# Exploring a nanobody interface with a Cdc6 C-terminal domain-containing protein

Target, a Cdc6 C-terminal domain-containing protein (possibly one domain of it): MDKKEIQQTILDILKKLRPTKWGASHTEEKNLFKRFPKHMRGTKQVKKVLEELYQLGFINKYKKTGETHVSLNIRKKKEIEQFLEE

Starting nanobody (VHH): EVQVVESGGGLVQPGGSLRLSCAASGFTSTNGRSTVAWYRQAPGNQHERVAIISRKGFTLYPDSVKGRFTISRDNAKNTGYLQMNSLKSEDTAVYYCARAEYWPFDESSIDYWGQGTQVTVSS

Predicted structure:
């Protein structure tokens, strides 16, 4: 994926989560992968891109019965909103 | 042609401070602003990002430097800065300025790299 596609995909992920997926209101991590093109979902590039999103501190991971879940970090709400406005 | 040039590196004692500069030139008039990041590389290691600032001033630091390093920018001069305080021997590395149009979610999204400036923290 090129840098423009990556940027738009990350903005789309954050916008999809923003209405309802904060803190204890989480969704399966695989739903984030589904925002990427099918041929890219298992690649090292997509894994690194999602790791950056975790390192930003905008999303948190949770383990549930062998499934990874994610939600937006309530403590970073202002930073997430500022990032979406750029 | 775009040029990115770092300056301000040197030798400093532990606990000391340095201020790095990242001057950029050759951007078109519509592309004179960019995300600015600082990376470092010690011998035998991969690049580590130590600071990043977006076009509108959103900043991020890893825990290893948070509270000690401060990134800033002067958009009128197309220049980014890294103020490094309370330096430790672990901060010894070549420091690279990086510029990107978009937030670099991976390093392949970096558009321009400087040549690097050496920072050595030693007693």
């Amino acid at each position: 994926m090129d840098k423009k596609e990556i940027q738009q995909t990350i903005l789309d992920i954050l916008k999809k989560l923003r209405p309802t997926k904060w803190g204890a209101s989480h969704t399966e991590e695989k739903n984030l992968f589904k925002r990427f093109p099918k041929h890219m979902r298992g690649t090292k590039q997509v894994k690194k891109v999602l790791e950056e999103l975790y390192q930003l501190g905008f999303i948190n991971k949770y383990k549930k019965t062998g499934e990874t879940h994610v939600s937006l970090n309530i403590r970073k709400k202002k930073e997430i909103e500022q990032f979406l406005e750029e | 042609e775009v040029q990115v040039v770092e300056s301000g590196g040197g030798l400093v004692q532990p606990g000391g401070s340095l201020r790095l500069s990242c001057a950029a030139s050759g951007f078109t008039s519509t592309n004179g602003r960019s995300t600015v990041a600082w990376y470092r590389q010690a011998p035998g290691n991969q690049h580590e990002r130590v600071a990043i600032i977006s076009r509108k001033g959103f900043t991020l630091y890893p825990d290893s430097v948070k509270g000690r390093f401060t990134i800033s920018r002067d958009n009128a001069k197309n220049t980014g800065y890294l103020q490094m305080n309370s330096l430790k021997s672990e901060d010894t590395a070549v420091y690279y300025c990086a510029r990107a149009e978009y937030w670099p979610f991976d390093e392949s999204s970096i558009d321009y790299w400087g040549q690097g400036t050496q920072v050595t923290v030693s007693s």

The site is mostly helical. Hydrophobic target residues, including Ile6, Val49, Leu56 and Phe83, lie among charged ones such as Lys3, Lys48, Glu52 and Glu86. The nanobody reaches them mainly through its CDR2 and CDR3 loops. Numbering is sequential along each chain, not by an antibody scheme.

All structures and outcomes here are computed, and none has been measured in a laboratory. Each design is made from the best so far, called the template, and compared with it.

## 1. Y102Q

The binder's Tyr102, in CDR3, rests against target Lys3, Lys4 and Gln7. What does Y102Q do?

Prediction: The replacement is computed to be neutral, so the template stays. Glutamine gives up that packing and hydrogen-bonds to the backbone of target Glu86. Together with shifts elsewhere, this may amount to an even trade.

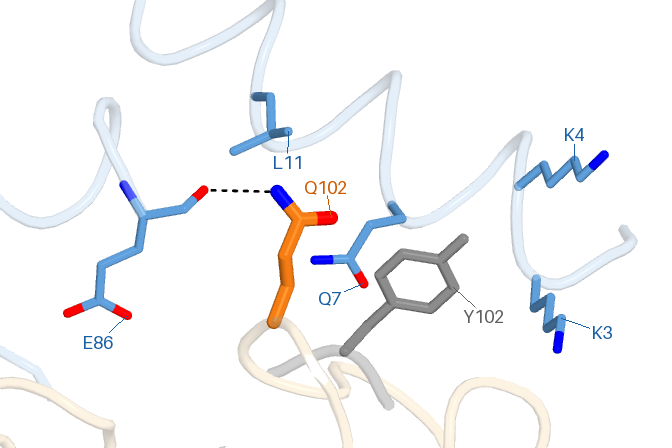
Y102Q near target Lys3, Lys4, Gln7 and Glu86, with the old side chain gray, the new one orange and target residues blue. These views use one predicted model apiece and draw its polar contacts as dashes; some don't hold up in repeat predictions, and the text doesn't count them.

## 2. S54T

In CDR2, Ser54 hydrogen-bonds to target Glu86. Does the extra methyl group of S54T matter?

Prediction: Modelled stability is about the same, and serine stays. Threonine keeps the bond and adds packing against Glu86, so its hydroxyl seems to do the same job.

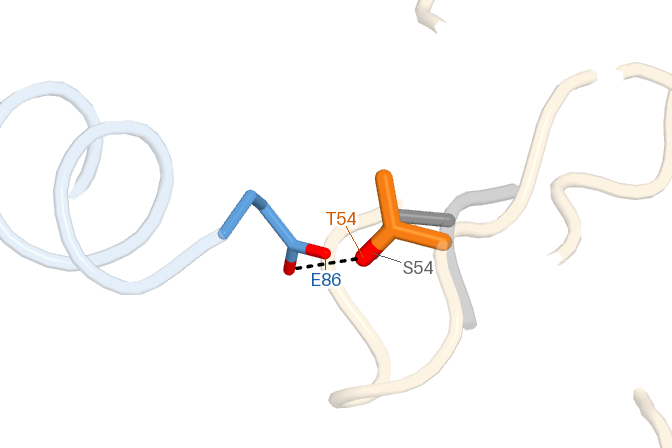
S54T beside target Glu86.

## 3. D106K

Asp106 of CDR3 forms a hydrogen bond with target Gln45. What if D106K reverses its charge?

Prediction: This is predicted to destabilize the complex greatly and is dropped. The nanobody can no longer be placed reliably, so its new contacts are unknown. Repulsion from nearby target Lys48 is a plausible cause.

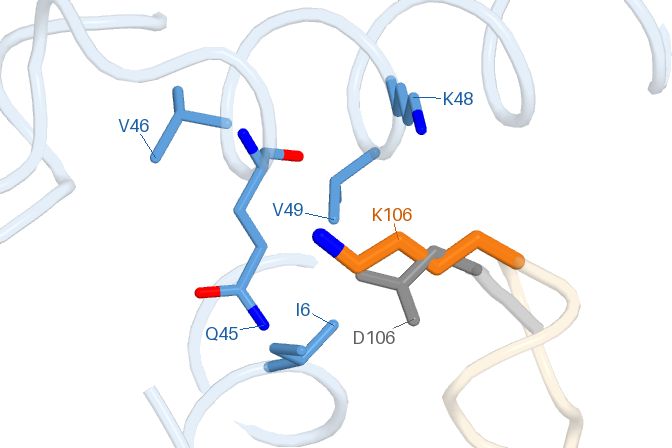
D106K laid onto the template's pose, near target Gln45, Lys48 and Val49.

## 4. W103F

Trp103 in CDR3 hydrogen-bonds to target Glu52 and lies against target Leu56 and Phe83. How does the smaller ring of W103F fare?

Prediction: Little change in stability is computed, and tryptophan remains. Phenylalanine loses the Glu52 bond but still meets Leu56 and Phe83, and its backbone bonds to target Gln7. Aromatic packing may matter more here than the indole's hydrogen bond.

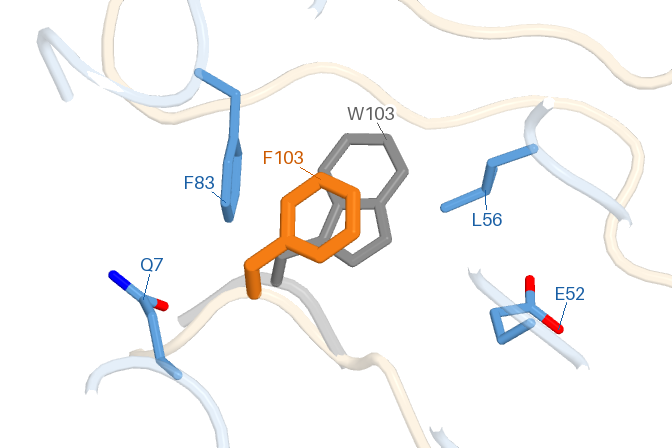
W103F among target Gln7, Glu52, Leu56 and Phe83.

## 5. K56R

Lys56 of CDR2 hydrogen-bonds to the backbone of target Glu85 and touches target Glu86. What follows from K56R, which keeps the charge?

Prediction: The effect is computed to be neither favorable nor unfavorable, leaving the template as it is. Arginine still touches Glu86 and bonds to it through its own backbone, perhaps offsetting the lost Glu85 bond.

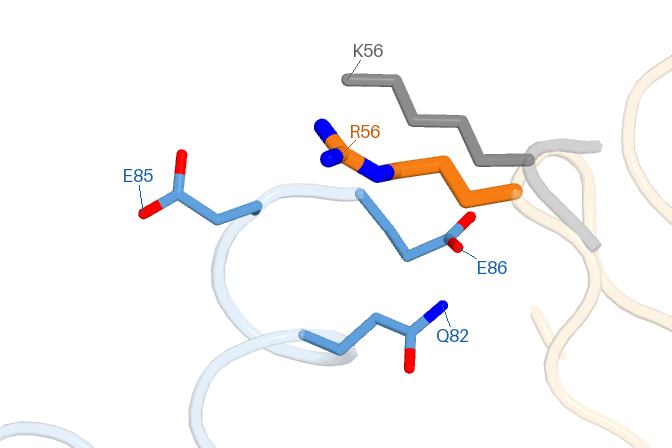
K56R near target Gln82, Glu85 and Glu86.

## 6. F105L

Phe105 in CDR3 nestles among target Ile6, Ile10, Val49, Glu52, Leu53, Leu56 and Phe83. What happens when F105L removes the ring?

Prediction: The complex is predicted to be about as stable, and the replacement is not kept. Leucine reaches only Ile6, Val49 and Glu52. However, binder Asp106 gains a salt bridge to target Lys48, and the backbone of binder Ser109 bonds to target Lys3, which may compensate.

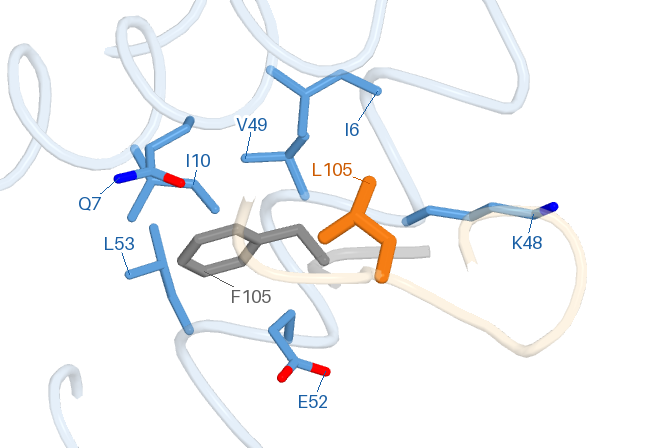
F105L among target Ile6, Ile10, Val49, Glu52 and Leu53.

## 7. P104N

Pro104 of CDR3 only grazes target Glu52. Does P104N make a difference?

Prediction: It is computed to be highly unfavorable, and proline stays. No dependable bound arrangement emerges. Because proline restricts the backbone, it may hold the loop in a shape that presents the neighboring aromatic side chains to the target.

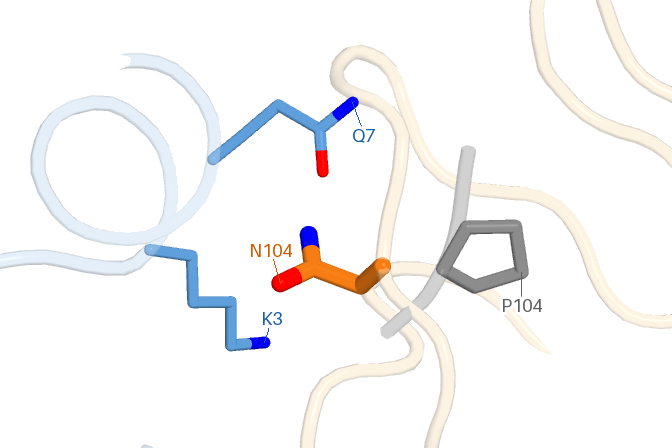
P104N with target Lys3 and Gln7.

## 8. K56N

Binder Lys56 contacts target Glu86 and the backbone of target Glu85. How does K56N, shorter and uncharged, compare?

Prediction: Computed stability hardly moves, and lysine is retained. Asparagine instead leans on target Gln82 and hydrogen-bonds to its backbone, suggesting that a positive charge is dispensable here.

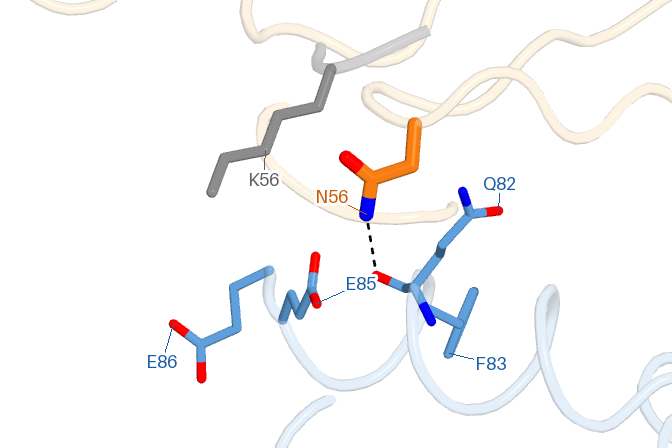
K56N beside target Gln82, Phe83, Glu85 and Glu86.

## 9. S54L

S54L removes the hydroxyl from binder Ser54, which bonds to target Glu86. What is the result?

Prediction: No appreciable effect on stability is predicted, so the template stands. Leucine packs against target Phe83 and Glu86, while the backbones of binder Lys56, Gly57 and Phe58 bond to Glu86. The loop appears able to satisfy that glutamate another way.

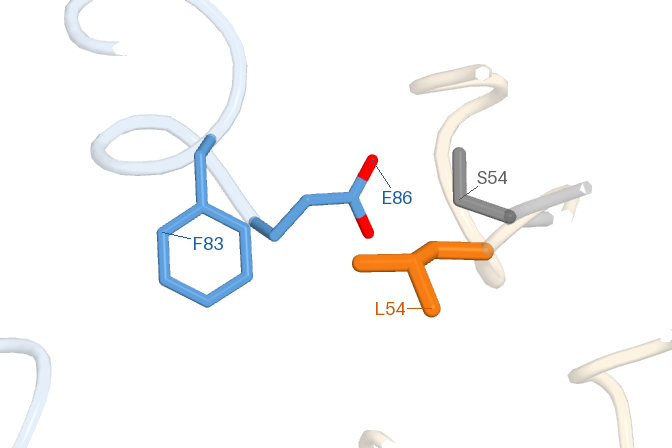
S54L next to target Phe83 and Glu86.

## 10. L60H

Leu60 in CDR2 sits against target Leu56. What does the polar ring introduced by L60H do?

Prediction: L60H is predicted to stabilize the complex greatly, and this design becomes the template. Histidine keeps the Leu56 contact and adds a hydrogen bond to the backbone of target Gln55, while binder Phe105 gains contact with target Gln7. A ring that can both pack and hydrogen-bond probably suits this spot, where a hydrophobic side chain adjoins accessible backbone.

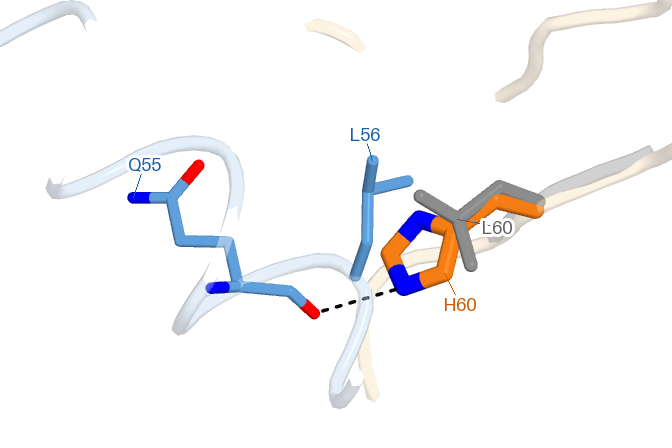
L60H beside target Gln55 and Leu56.

## 11. F105Y

Binder Phe105 now touches target Ile6, Gln7, Ile10, Val49, Glu52 and Phe83. What comes of adding a hydroxyl with F105Y?

Prediction: The replacement is computed to be favorable and joins L60H in the template. Tyrosine keeps Ile6, Val49 and Glu52 but trades the others for target Gln45 and Lys48, hydrogen-bonding to Gln45. Binder Asp106 also gains a salt bridge to Lys48. The hydroxyl likely anchors the ring at the polar edge of this patch.

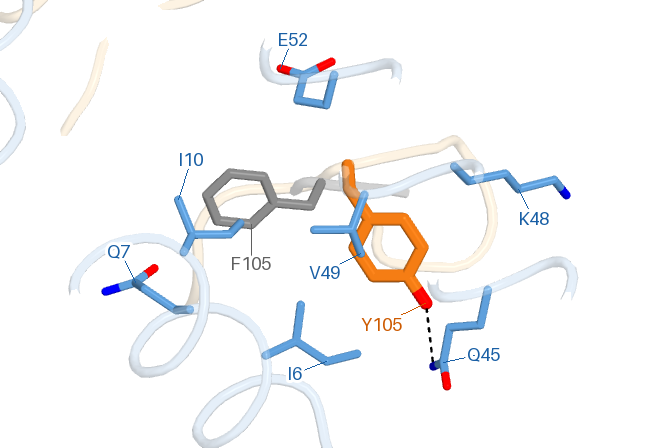
F105Y among target Ile6, Gln45, Lys48, Val49 and Glu52.

## 12. I110R

Ile110 of CDR3 has only marginal contact with target Lys3. How does I110R affect the complex?

Prediction: Arginine is predicted to destabilize it and is not carried forward. Contact with Lys3 remains marginal, so the contacts do not explain the result, though placing a positive charge near a lysine could contribute.

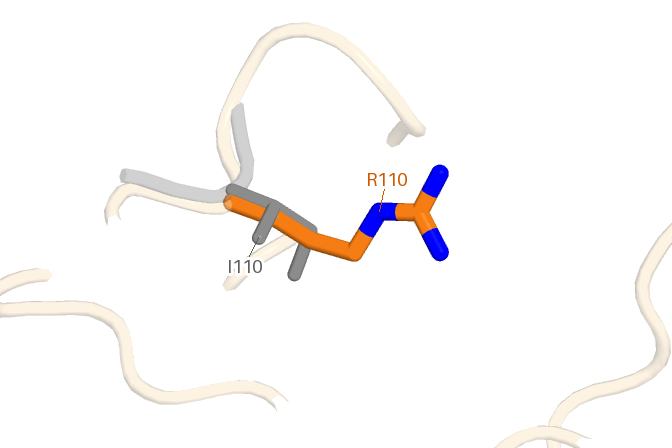
I110R, with no target residue close enough to be drawn.

## 13. D106S

Binder Asp106 now lies against target Lys48 in a salt bridge. What if D106S takes away its charge?

Prediction: Stability is computed to be essentially unchanged, and aspartate stays. Serine scarcely reaches Lys48, so the bridge seems to contribute little, as is common for ion pairs exposed to water.

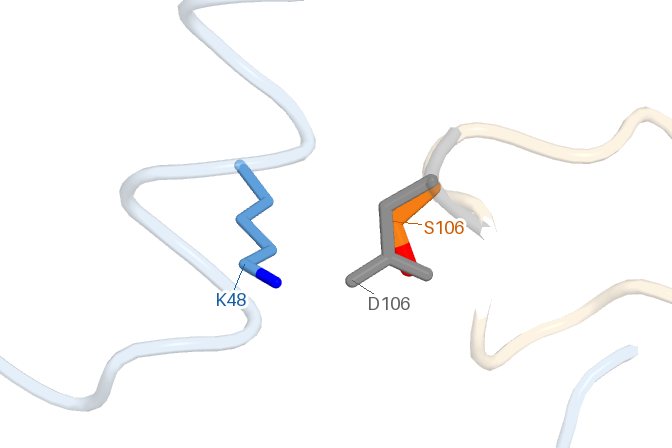
D106S near target Lys48.

## 14. D106E

D106E lengthens binder Asp106, the salt-bridge partner of target Lys48. Does the added reach matter?

Prediction: This design is predicted to be level with the template, which is kept. Glutamate touches Lys48 without a salt bridge, and the backbone of binder Ser109 bonds to target Lys3. The position appears to accept acidic or small neutral residues, but not lysine.

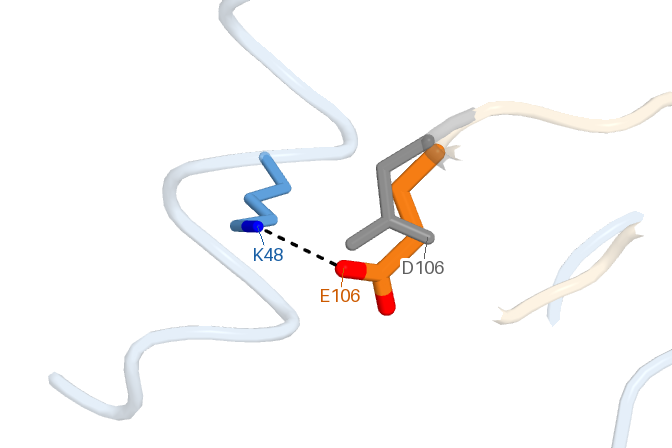
D106E near target Lys48.

## 15. S109E

Ser109 in CDR3 just brushes target Lys3. What happens when S109E puts an acid there?

Prediction: The change is computed to be unfavorable, so serine remains. Glutamate packs against Lys3 and bonds to it through its own backbone, but forms no salt bridge. These added contacts do not account for the loss.

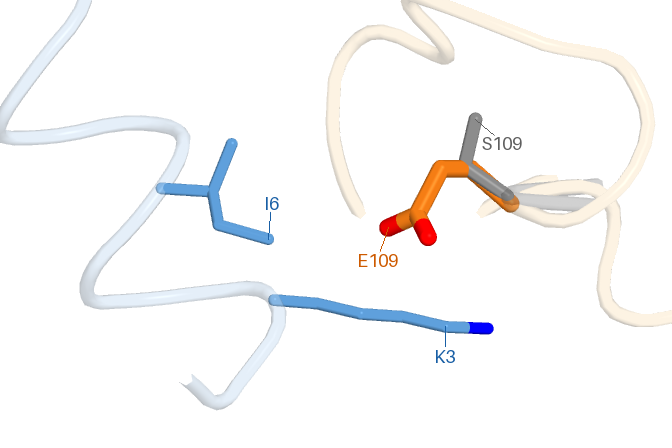
S109E with target Lys3 and Ile6.

## 16. S109D

How does a shorter acid, S109D, fare where binder Ser109 lightly touches target Lys3?

Prediction: It too is predicted to destabilize the complex and is set aside. Aspartate does form a salt bridge with Lys3, and binder Tyr105 gains contacts with target Lys3 and Gln7. Yet binder Tyr102 loses Lys3, and binder Lys56 loses its hydrogen bonds to target Glu85 and Glu86. Either acid may cost more in loop strain or shed water than it recovers from the lysine.

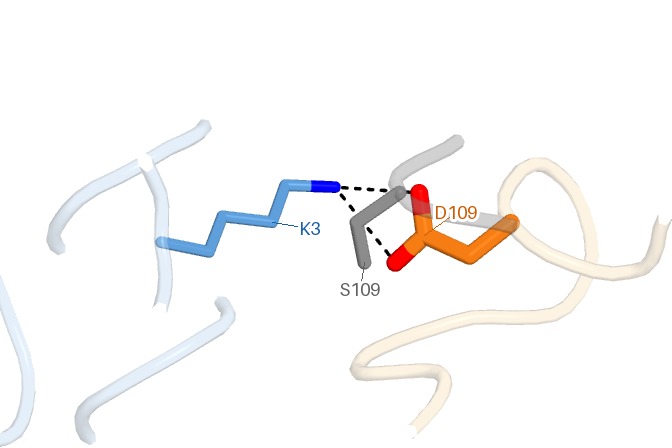
S109D beside target Lys3.

## 17. W103M

Binder Trp103 packs against target Glu52, Leu56 and Phe83, with hydrogen bonds to Glu52 and, through its backbone, target Gln7. What does the flexible hydrophobic chain of W103M do?

Prediction: The replacement is computed to be strongly unfavorable, and tryptophan stays. Methionine retains only Phe83, and binder Phe58 loses its own contact with that target residue. Since phenylalanine is tolerated in an earlier template, the position probably needs a rigid aromatic ring rather than hydrophobicity alone.

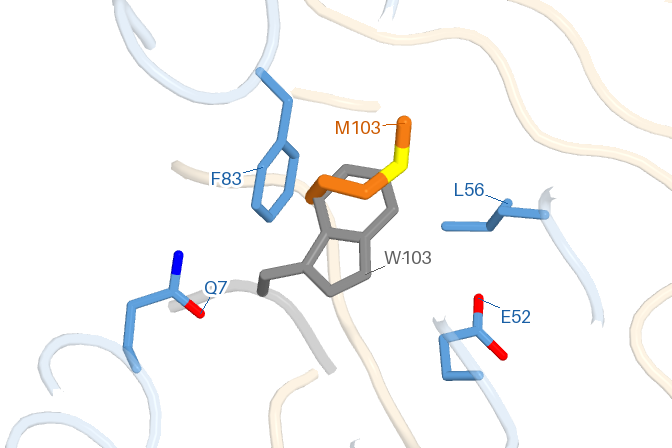
W103M among target Gln7, Glu52, Leu56 and Phe83.

## Which design comes out best?

L60H+F105Y is predicted to form a far more stable complex than the starting nanobody, and its interface is modelled with confidence.

Final sequence: EVQVVESGGGLVQPGGSLRLSCAASGFTSTNGRSTVAWYRQAPGNQHERVAIISRKGFTHYPDSVKGRFTISRDNAKNTGYLQMNSLKSEDTAVYYCARAEYWPYDESSIDYWGQGTQVTVSS

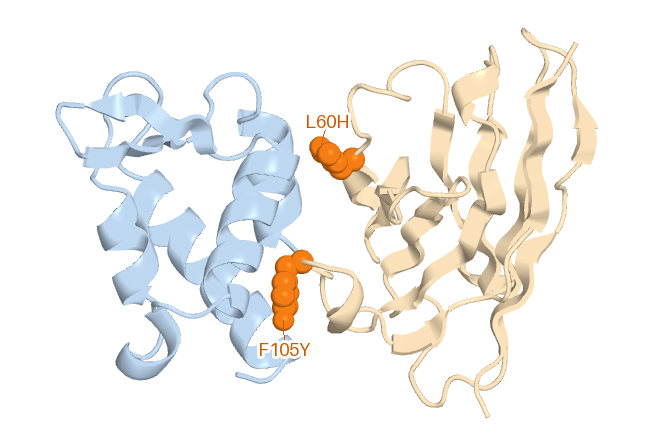
The whole final complex, with the target pale blue, the binder pale orange and the side chains of L60H+F105Y as orange spheres.

## What does this target want from a binder?

The predictions favor rings that combine packing with hydrogen bonding. In the binder, these are histidine at 60, against target Gln55 and Leu56, and tyrosine at 105, spanning target Ile6, Val49 and Gln45. They also favor an aromatic residue at 103, either tryptophan or phenylalanine, over target Leu56 and Phe83, with proline beside it at 104.

Around this core, binder Phe58 covers the patch around target Phe83, while binder Arg49 and Asp111 form salt bridges with target Glu52 and Lys3, respectively. These positions are not varied, so their importance is untested. Binder positions 54, 56 and 102 tolerate the replacements tried, and 106 accepts aspartate, glutamate or serine.

The predictions disfavor methionine at binder position 103, asparagine at 104 and lysine at 106 most strongly, followed by acids at 109 and arginine at 110. An added salt bridge is no guarantee of better predicted binding, and a residue that hardly meets the target can still matter.